# Mutating an antibody Fv against a CARD domain-containing protein

The target is a CARD domain-containing protein from Percomorphaceae, possibly just one domain of it.

Target sequence: MADKELGAMRRRLVAQMSRELISQLLDDLLEDGVLNDGEKDAVLEENKSTADRAHCLVDTVIKKGDEASRKMISHLQHRDPTLYSSLC

Starting Fv, with VH and VL each numbered sequentially: VH: EVQLQQSGAELVKPGASVKLSCTASGFPSVMNLIHWVKQRPEQGLEWIGRIHLEDGVAKYDPKFQGKATITADTSSNAAYLQLSSLTSEDTAVYFCARLGVPEEYWGQGTLVTVSS VL: DIVLTQSPASLAVSLGQRATISCRASESVTSGGINYLHWYQQKPGQPPKLLIYRGSNLQSGIPTRFSGSGSRTDFTLTINPVEADDVATYYCQQKRPTRVAFGGGTKLEIK

Modelled complex:
Amino acid sequence: MADKELGAMRRRLVAQMSRELISQLLDDLLEDGVLNDGEKDAVLEENKSTADRAHCLVDTVIKKGDEASRKMISHLQHRDPTLYSSLC
Amino acid sequence: EVQLQQSGAELVKPGASVKLSCTASGFPSVMNLIHWVKQRPEQGLEWIGRIHLEDGVAKYDPKFQGKATITADTSSNAAYLQLSSLTSEDTAVYFCARLGVPEEYWGQGTLVTVSS
Amino acid sequence: DIVLTQSPASLAVSLGQRATISCRASESVTSGGINYLHWYQQKPGQPPKLLIYRGSNLQSGIPTRFSGSGSRTDFTLTINPVEADDVATYYCQQKRPTRVAFGGGTKLEIK
Repeated sequence: MADKELGAMRRRLVAQMSRELISQLLDDLLEDGVLNDGEKDAVLEENKSTADRAHCLVDTVIKKGDEASRKMISHLQHRDPTLYSSLC
Repeated sequence: EVQLQQSGAELVKPGASVKLSCTASGFPSVMNLIHWVKQRPEQGLEWIGRIHLEDGVAKYDPKFQGKATITADTSSNAAYLQLSSLTSEDTAVYFCARLGVPEEYWGQGTLVTVSS
Repeated sequence: DIVLTQSPASLAVSLGQRATISCRASESVTSGGINYLHWYQQKPGQPPKLLIYRGSNLQSGIPTRFSGSGSRTDFTLTINPVEADDVATYYCQQKRPTRVAFGGGTKLEIK
């Protein structure tokens, strides 16, 4: 299940995602409808550190289930294939 | 199968209102972001706005504020476009679309004709 | 507000030749190496059909004679060779999280 796969990556994603990658993933997920505007804004406005933003993003997507998690993993692989490979 | 099914053509009088529907199938309702697009006869595409079905929050192009109202019914996985105070300028085909990339889907459009 | 300016507004091309359609954005639509610029084909009585996404990626089921290039503010759709089935209007589109903009369209005809 993609939500379990994403959950297994959580700790390393929180440690390693850049602020720019987080912003790009937020835009991708909003475009897909995985996130709504309030959820994107919450990640950016309620979380000051890069790590906190990554944590909030990953947890929000996991809570939305398997299909949402699959979308995030696909976007991560497309945007940062080196990071993606290191997490497998 | 993923589909966007739009309501049928409308013939309406000036000054009236009309409500168009767009029903999505094959999408999770929590992931459904529906856009509305206007196309006047032999003219280009104009973005009206969008709505996320999960929270029912719509956003609009400013020039459609007051003309268009976009709503959602999460239980039926549907979005609606209401057009008020109709004039001849509102005669157009109205499309709904899910504009994700690469997975993008368009309804077939609903023709609205405003005629006395 | 991002404005997309397409040129030309109409284009007549002989069968077997190359058609080139330009889209210029009023500000960069490139972020993190990703182009938020897409190309659509629309035939009369039909909804628009996605051809090229993110500047240069060919949509599934679209013939390889369609290609896209460019970055930042200047983008090009190329059809080579042009076939009779390509008679349509072509639109560029920019989609950022809260805004969608379309170009004015380019009508392609066979000469």

All structures and binding outcomes here are computer predictions, not measurements.

## CDR-H1, CDR-H2 and the target's G33–N36 loop

What does VH M31R/D55H do to the starting design?

Result: Predicted binding is far weaker, and the mutant has no reliable pose. Originally, VH M31 lies against target V34, E67, A68 and K71, while VH D55 hydrogen-bonds to target N36. Arginine may be repelled by that lysine, and histidine may disrupt the bond, but their effects cannot be separated.

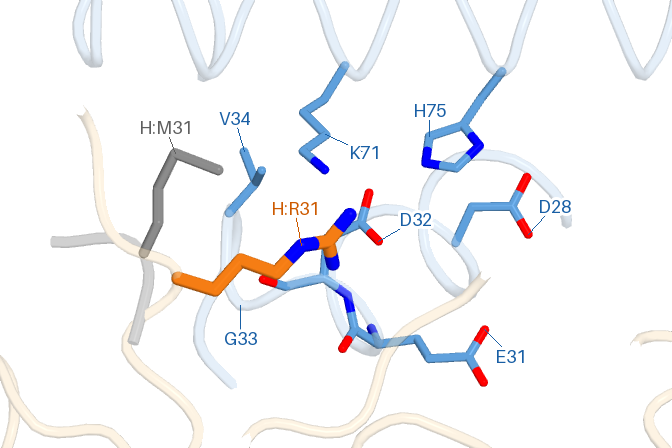
VH M31R overlaid on the earlier pose near target V34 and K71, with the old side chain gray, the new one orange and target residues blue. These views use one predicted model apiece and draw its polar contacts as dashes; only those that persist from model to model count as bonds in the text.

What if VH D55H comes with VH N32H/L99E instead?

Result: This mutant ranks far worse than the starting design and cannot be placed with confidence. VH N32 originally grazes target G33, and VH L99 grazes target E31, where another glutamate could cause repulsion. D55H is shared with the previous mutant but is never tested alone.

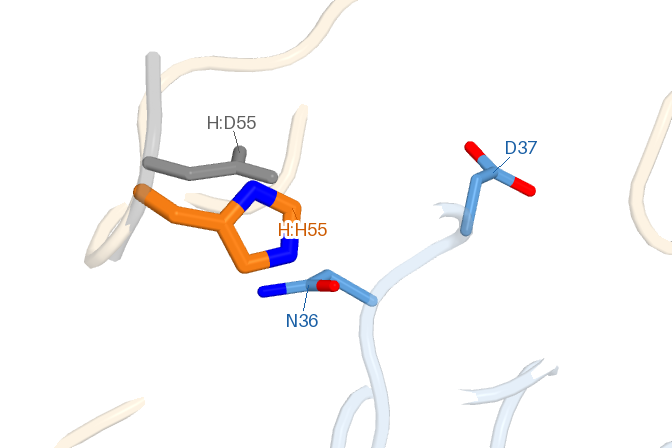
VH D55H overlaid on the earlier pose, with target N36 and D37.

How does VH M31Y/H52N fare?

Result: It is expected to be a much weaker binder, with an uncertain pose. VH H52 in CDR-H2 hydrogen-bonds to the backbone of target G33 and rests against G33 and N36. Asparagine may not reproduce the ring's fit, and tyrosine may crowd the space that flexible VH M31 fills.

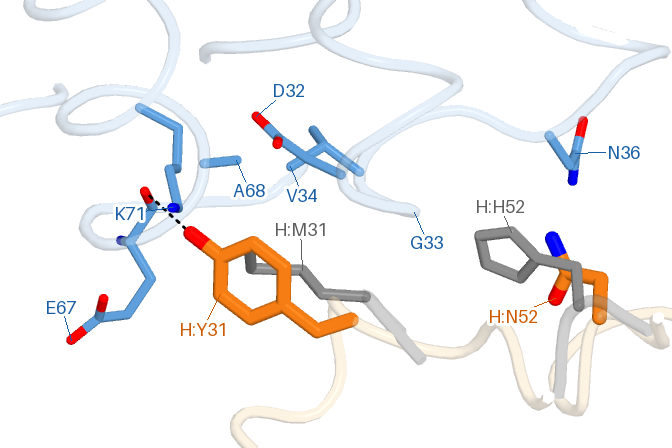
VH M31Y/H52N with target G33, V34, N36 and K71.

What happens with VH L33Y and VL R54G?

Result: The pair is predicted to impair binding severely, leaving no dependable pose. VH L33 lightly contacts target L30, E31 and G33, where tyrosine may be too large. In CDR-L2, glycine removes the side chain that forms a salt bridge with target D28. The starting design remains the current lead.

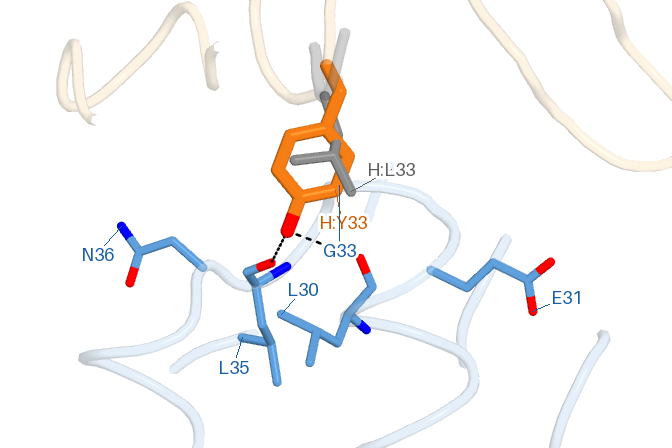
VH L33Y with target L30, E31 and G33.

## CDR-H3 and the neighbouring VH loops

What is the effect of VH G100S in CDR-H3?

Result: It is predicted to improve binding, and the mutant becomes the current lead. Glycine only skims target E31 and D32, whereas serine hydrogen-bonds to target D32 and K71. A small hydroxyl can both donate and accept hydrogen bonds, which probably suits this acid–base pair. VH P28 also gains contact with target E67, and VH R98 no longer sits close to the like-charged target K71.

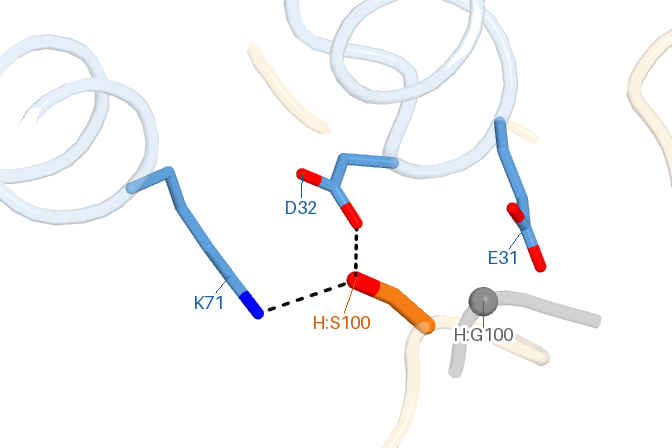
VH G100S with target E31, D32 and K71.

And VH L33E, added to the current lead?

Result: This single mutation is predicted to be very harmful, and no clear pose emerges. The leucine sits against target G33, next to target E31 and D32. Replacing a nonpolar contact with a negative charge beside two acids is the likely problem.

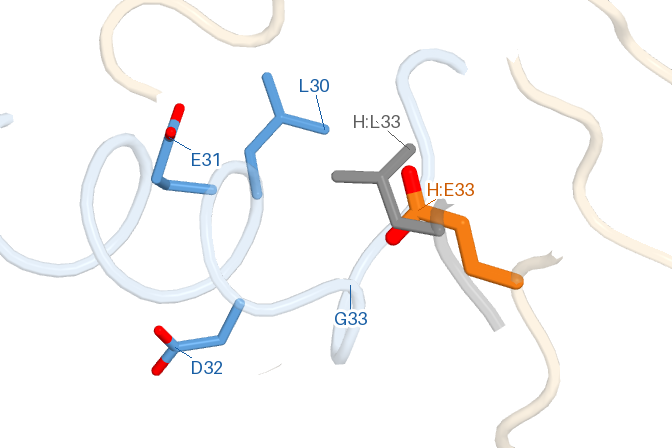
VH L33E with target L30, E31, D32 and G33.

How does VH L33I/H52A/S100N compare?

Result: It ranks worse than the current lead and adopts a different pose. VH I33 meets target E31 instead of G33, and VH A52 keeps no stable contact with the target. VH N100 merely brushes target D28 and R79, without serine's bonds to target D32 and K71. Losing the hydrogen bonds at both VH 52 and VH 100 plausibly lets the Fv shift.

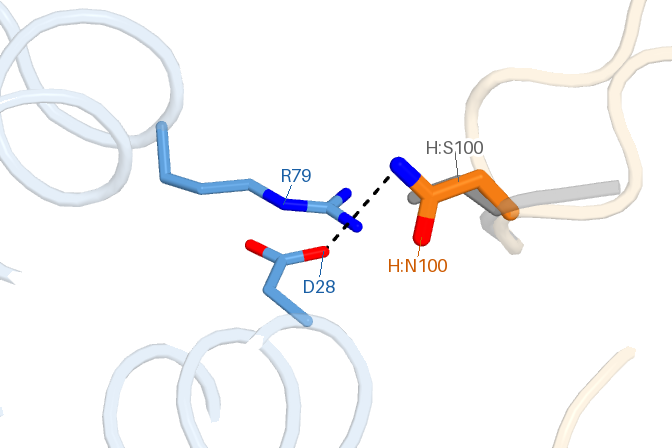
VH S100N with target D28 and R79, the old binder overlaid on the new pose.

What about VH M31Y/H52D?

Result: Predicted binding is much weaker, and the placement is unreliable. The mutations replace methionine's contacts with target V34, E67 and K71, and histidine's hold on target G33 and N36. Aspartate also adds negative charge near an acidic surface. Every mutant lacking VH H52 has ranked worse, though each carries other mutations.

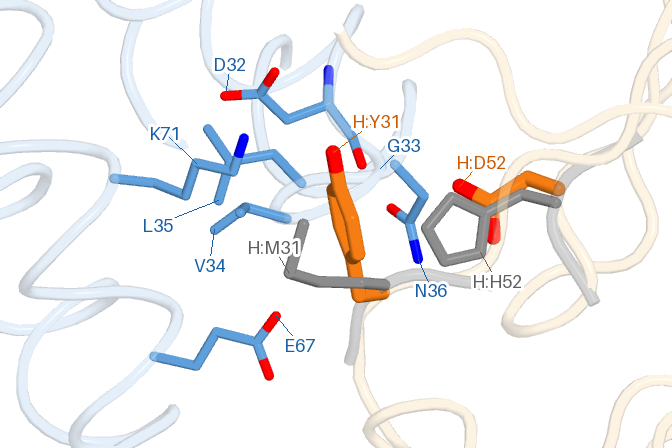
VH M31Y/H52D overlaid on the earlier pose, with target G33, V34, N36 and K71.

## The VL loops and target H78 and R79

What does VL S31Y/R54I do?

Result: The mutant ranks far worse, with no trustworthy pose. In the current lead, the backbone of VL S31 in CDR-L1 hydrogen-bonds to target R79, and VL R54 now bonds to target H78. Isoleucine's side chain cannot make that bond, and bulky tyrosine might displace CDR-L1.

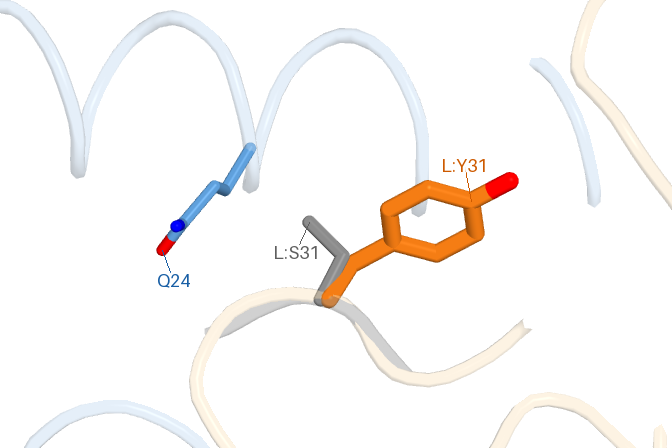
VL S31Y overlaid on the earlier pose, with target Q24.

How does CDR-L1 respond to VL G32D/Y36W?

Result: These mutations are predicted to be very harmful, and the pose becomes indeterminate. VL G32 lightly touches target Q24 and R79, while VL Y36 hydrogen-bonds to target R79. Tryptophan adds bulk that may not fit, and aspartate could restrict a backbone that glycine leaves flexible.

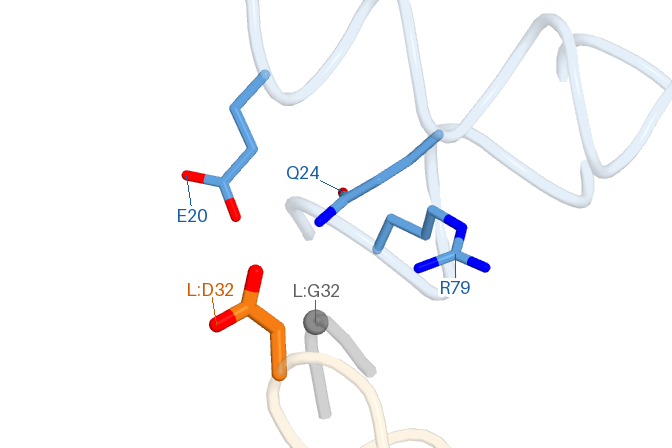
VL G32D overlaid on the earlier pose, with target E20, Q24 and R79.

What follows from VH R50T with VL R54E?

Result: A far weaker binder is expected, without a well-defined pose. Threonine cannot keep the salt bridge from VH R50 to target D37, and glutamate replaces the arginine bonded to target H78. Together they make the Fv more negative, which probably suits this acid-rich surface poorly.

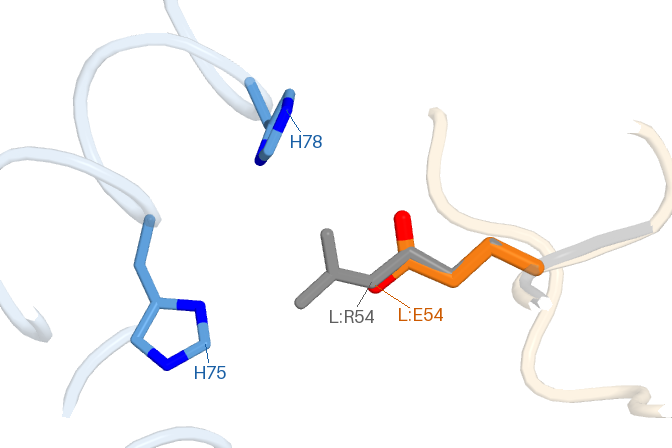
VL R54E overlaid on the earlier pose, with target H75 and H78.

What about VH V101P together with VL S31V/Y36S?

Result: Predicted binding is stronger, so this mutant takes over as the current lead. VH P101 grazes target K71 just as valine did, and VL V31 retains the backbone bond to target R79. VL S36 gives up tyrosine's bond to R79 and only skims target E31, so that bond is dispensable here. VH S100 gains a backbone hydrogen bond to target K71, while VH M31 loses contact with target E67. Proline may steady CDR-H3, but no mutation can be credited alone.

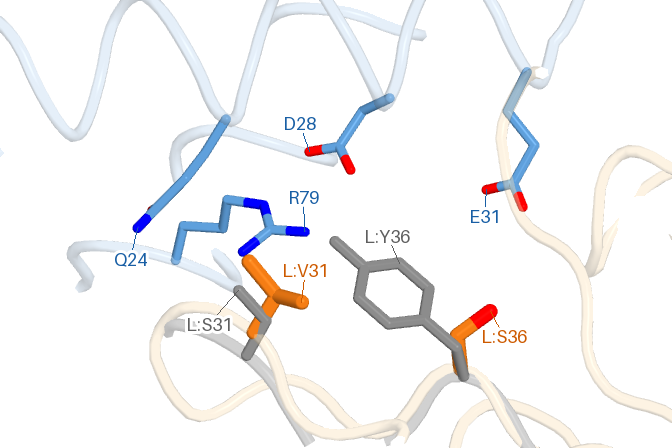
VL S31V/Y36S with target Q24, D28, E31 and R79.

## CDR-H1, CDR-L1 and CDR-L3

What do two aromatic residues in CDR-H1, VH S29F/N32Y, do?

Result: They are predicted to be helpful and are carried into the current lead. VH F29 has no lasting target contact, whereas serine brushed target E67. VH Y32 lightly touches target D32 as well as the G33 that asparagine reached, and VL T98 gains contact with target L30. These small changes do not clearly explain the gain.

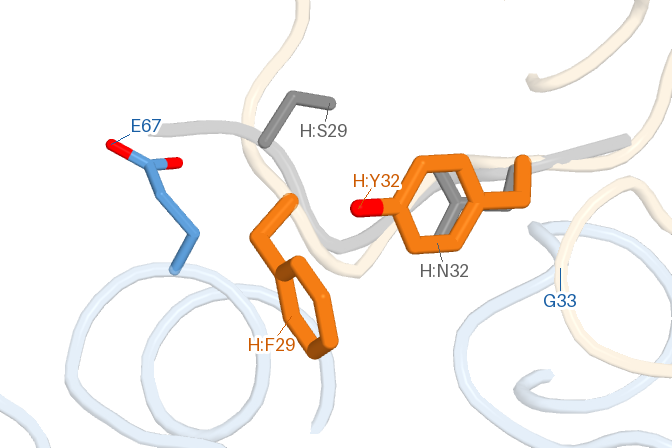
VH S29F/N32Y with target G33 and E67.

How does VH Y32L with VL G32D fare?

Result: The mutant is expected to be a weaker binder than the current lead. VH L32 grazes only target G33, and VL D32 adds a hydrogen bond to target Q24. However, three contacts disappear: the salt bridge from VH K59 to target D37, the backbone bond from VL V31 to target R79, and VL T98 against target L30. These losses apparently outweigh the new bond.

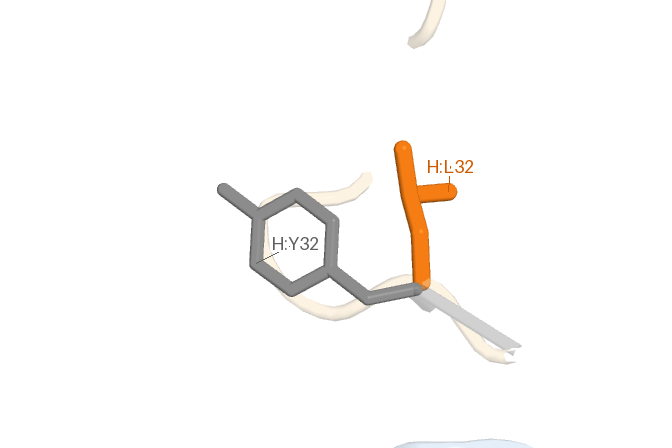
VH Y32L, with no target residue near enough to be drawn.

What happens with VL P97Y in CDR-L3?

Result: It is predicted to impair binding. Proline nestles against target D27 and L30, whereas tyrosine makes a backbone hydrogen bond to target E31. VL T98 also gains a backbone bond to E31, and VH Y32 and D55 bond to target E67 and N36, respectively. Yet VL K95 loses its salt bridge to target E31. That bridge and proline's compact fit seem to matter more than the added bonds.

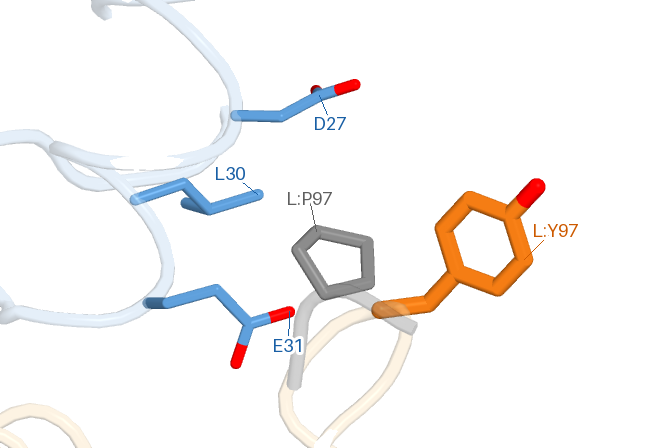
VL P97Y with target D27, L30 and E31.

## The interface as a whole

The best design carries VH S29F/N32Y/G100S/V101P and VL S31V/Y36S. It ranks far better than the starting design, and its interface is predicted with confidence.

Final sequence: VH: EVQLQQSGAELVKPGASVKLSCTASGFPFVMYLIHWVKQRPEQGLEWIGRIHLEDGVAKYDPKFQGKATITADTSSNAAYLQLSSLTSEDTAVYFCARLSPPEEYWGQGTLVTVSS VL: DIVLTQSPASLAVSLGQRATISCRASESVTVGGINSLHWYQQKPGQPPKLLIYRGSNLQSGIPTRFSGSGSRTDFTLTINPVEADDVATYYCQQKRPTRVAFGGGTKLEIK

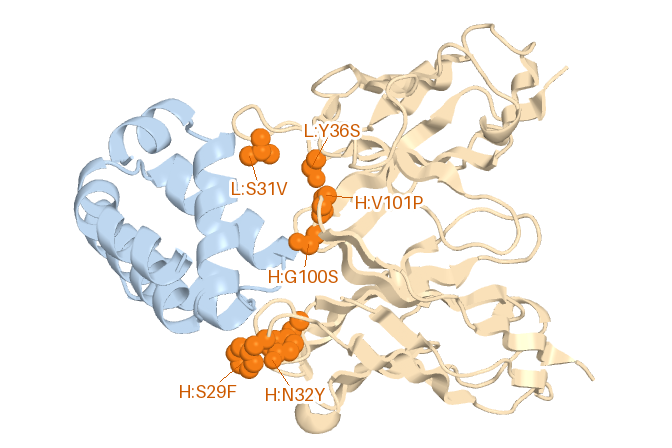
The final complex, with the target pale blue, the Fv pale orange and side chains that differ from the start as orange spheres.

The predictions favor charge pairing with the target's helices: basic VH R50 and K59 at target D37, basic VL K95 at target E31, and acidic VH E54 and E103 at target K64 and K71, respectively. They also favor histidine at VH 52 against the target's G33–N36 loop, with VH D55 alongside. A small hydroxyl at VH 100, linking target D32 and K71, is the only gain traced to a single mutation.

In VL, the favored arrangement has compact P97 against target D27 and L30, T98 against L30, I34 against target H78 and R79, and the backbone of V31 bonded to R79.

The clearest things to avoid are glutamate at VH 33 and tyrosine at VL 97. Replacing VH M31, R50, H52 or D55, or VL G32 or R54, also looks unfavorable, though only in combinations, and VH M31 and VL R54 are not among the final design's main contacts. In these predictions, extra hydrogen bonds do not pay off when salt bridges and close packing are lost with them.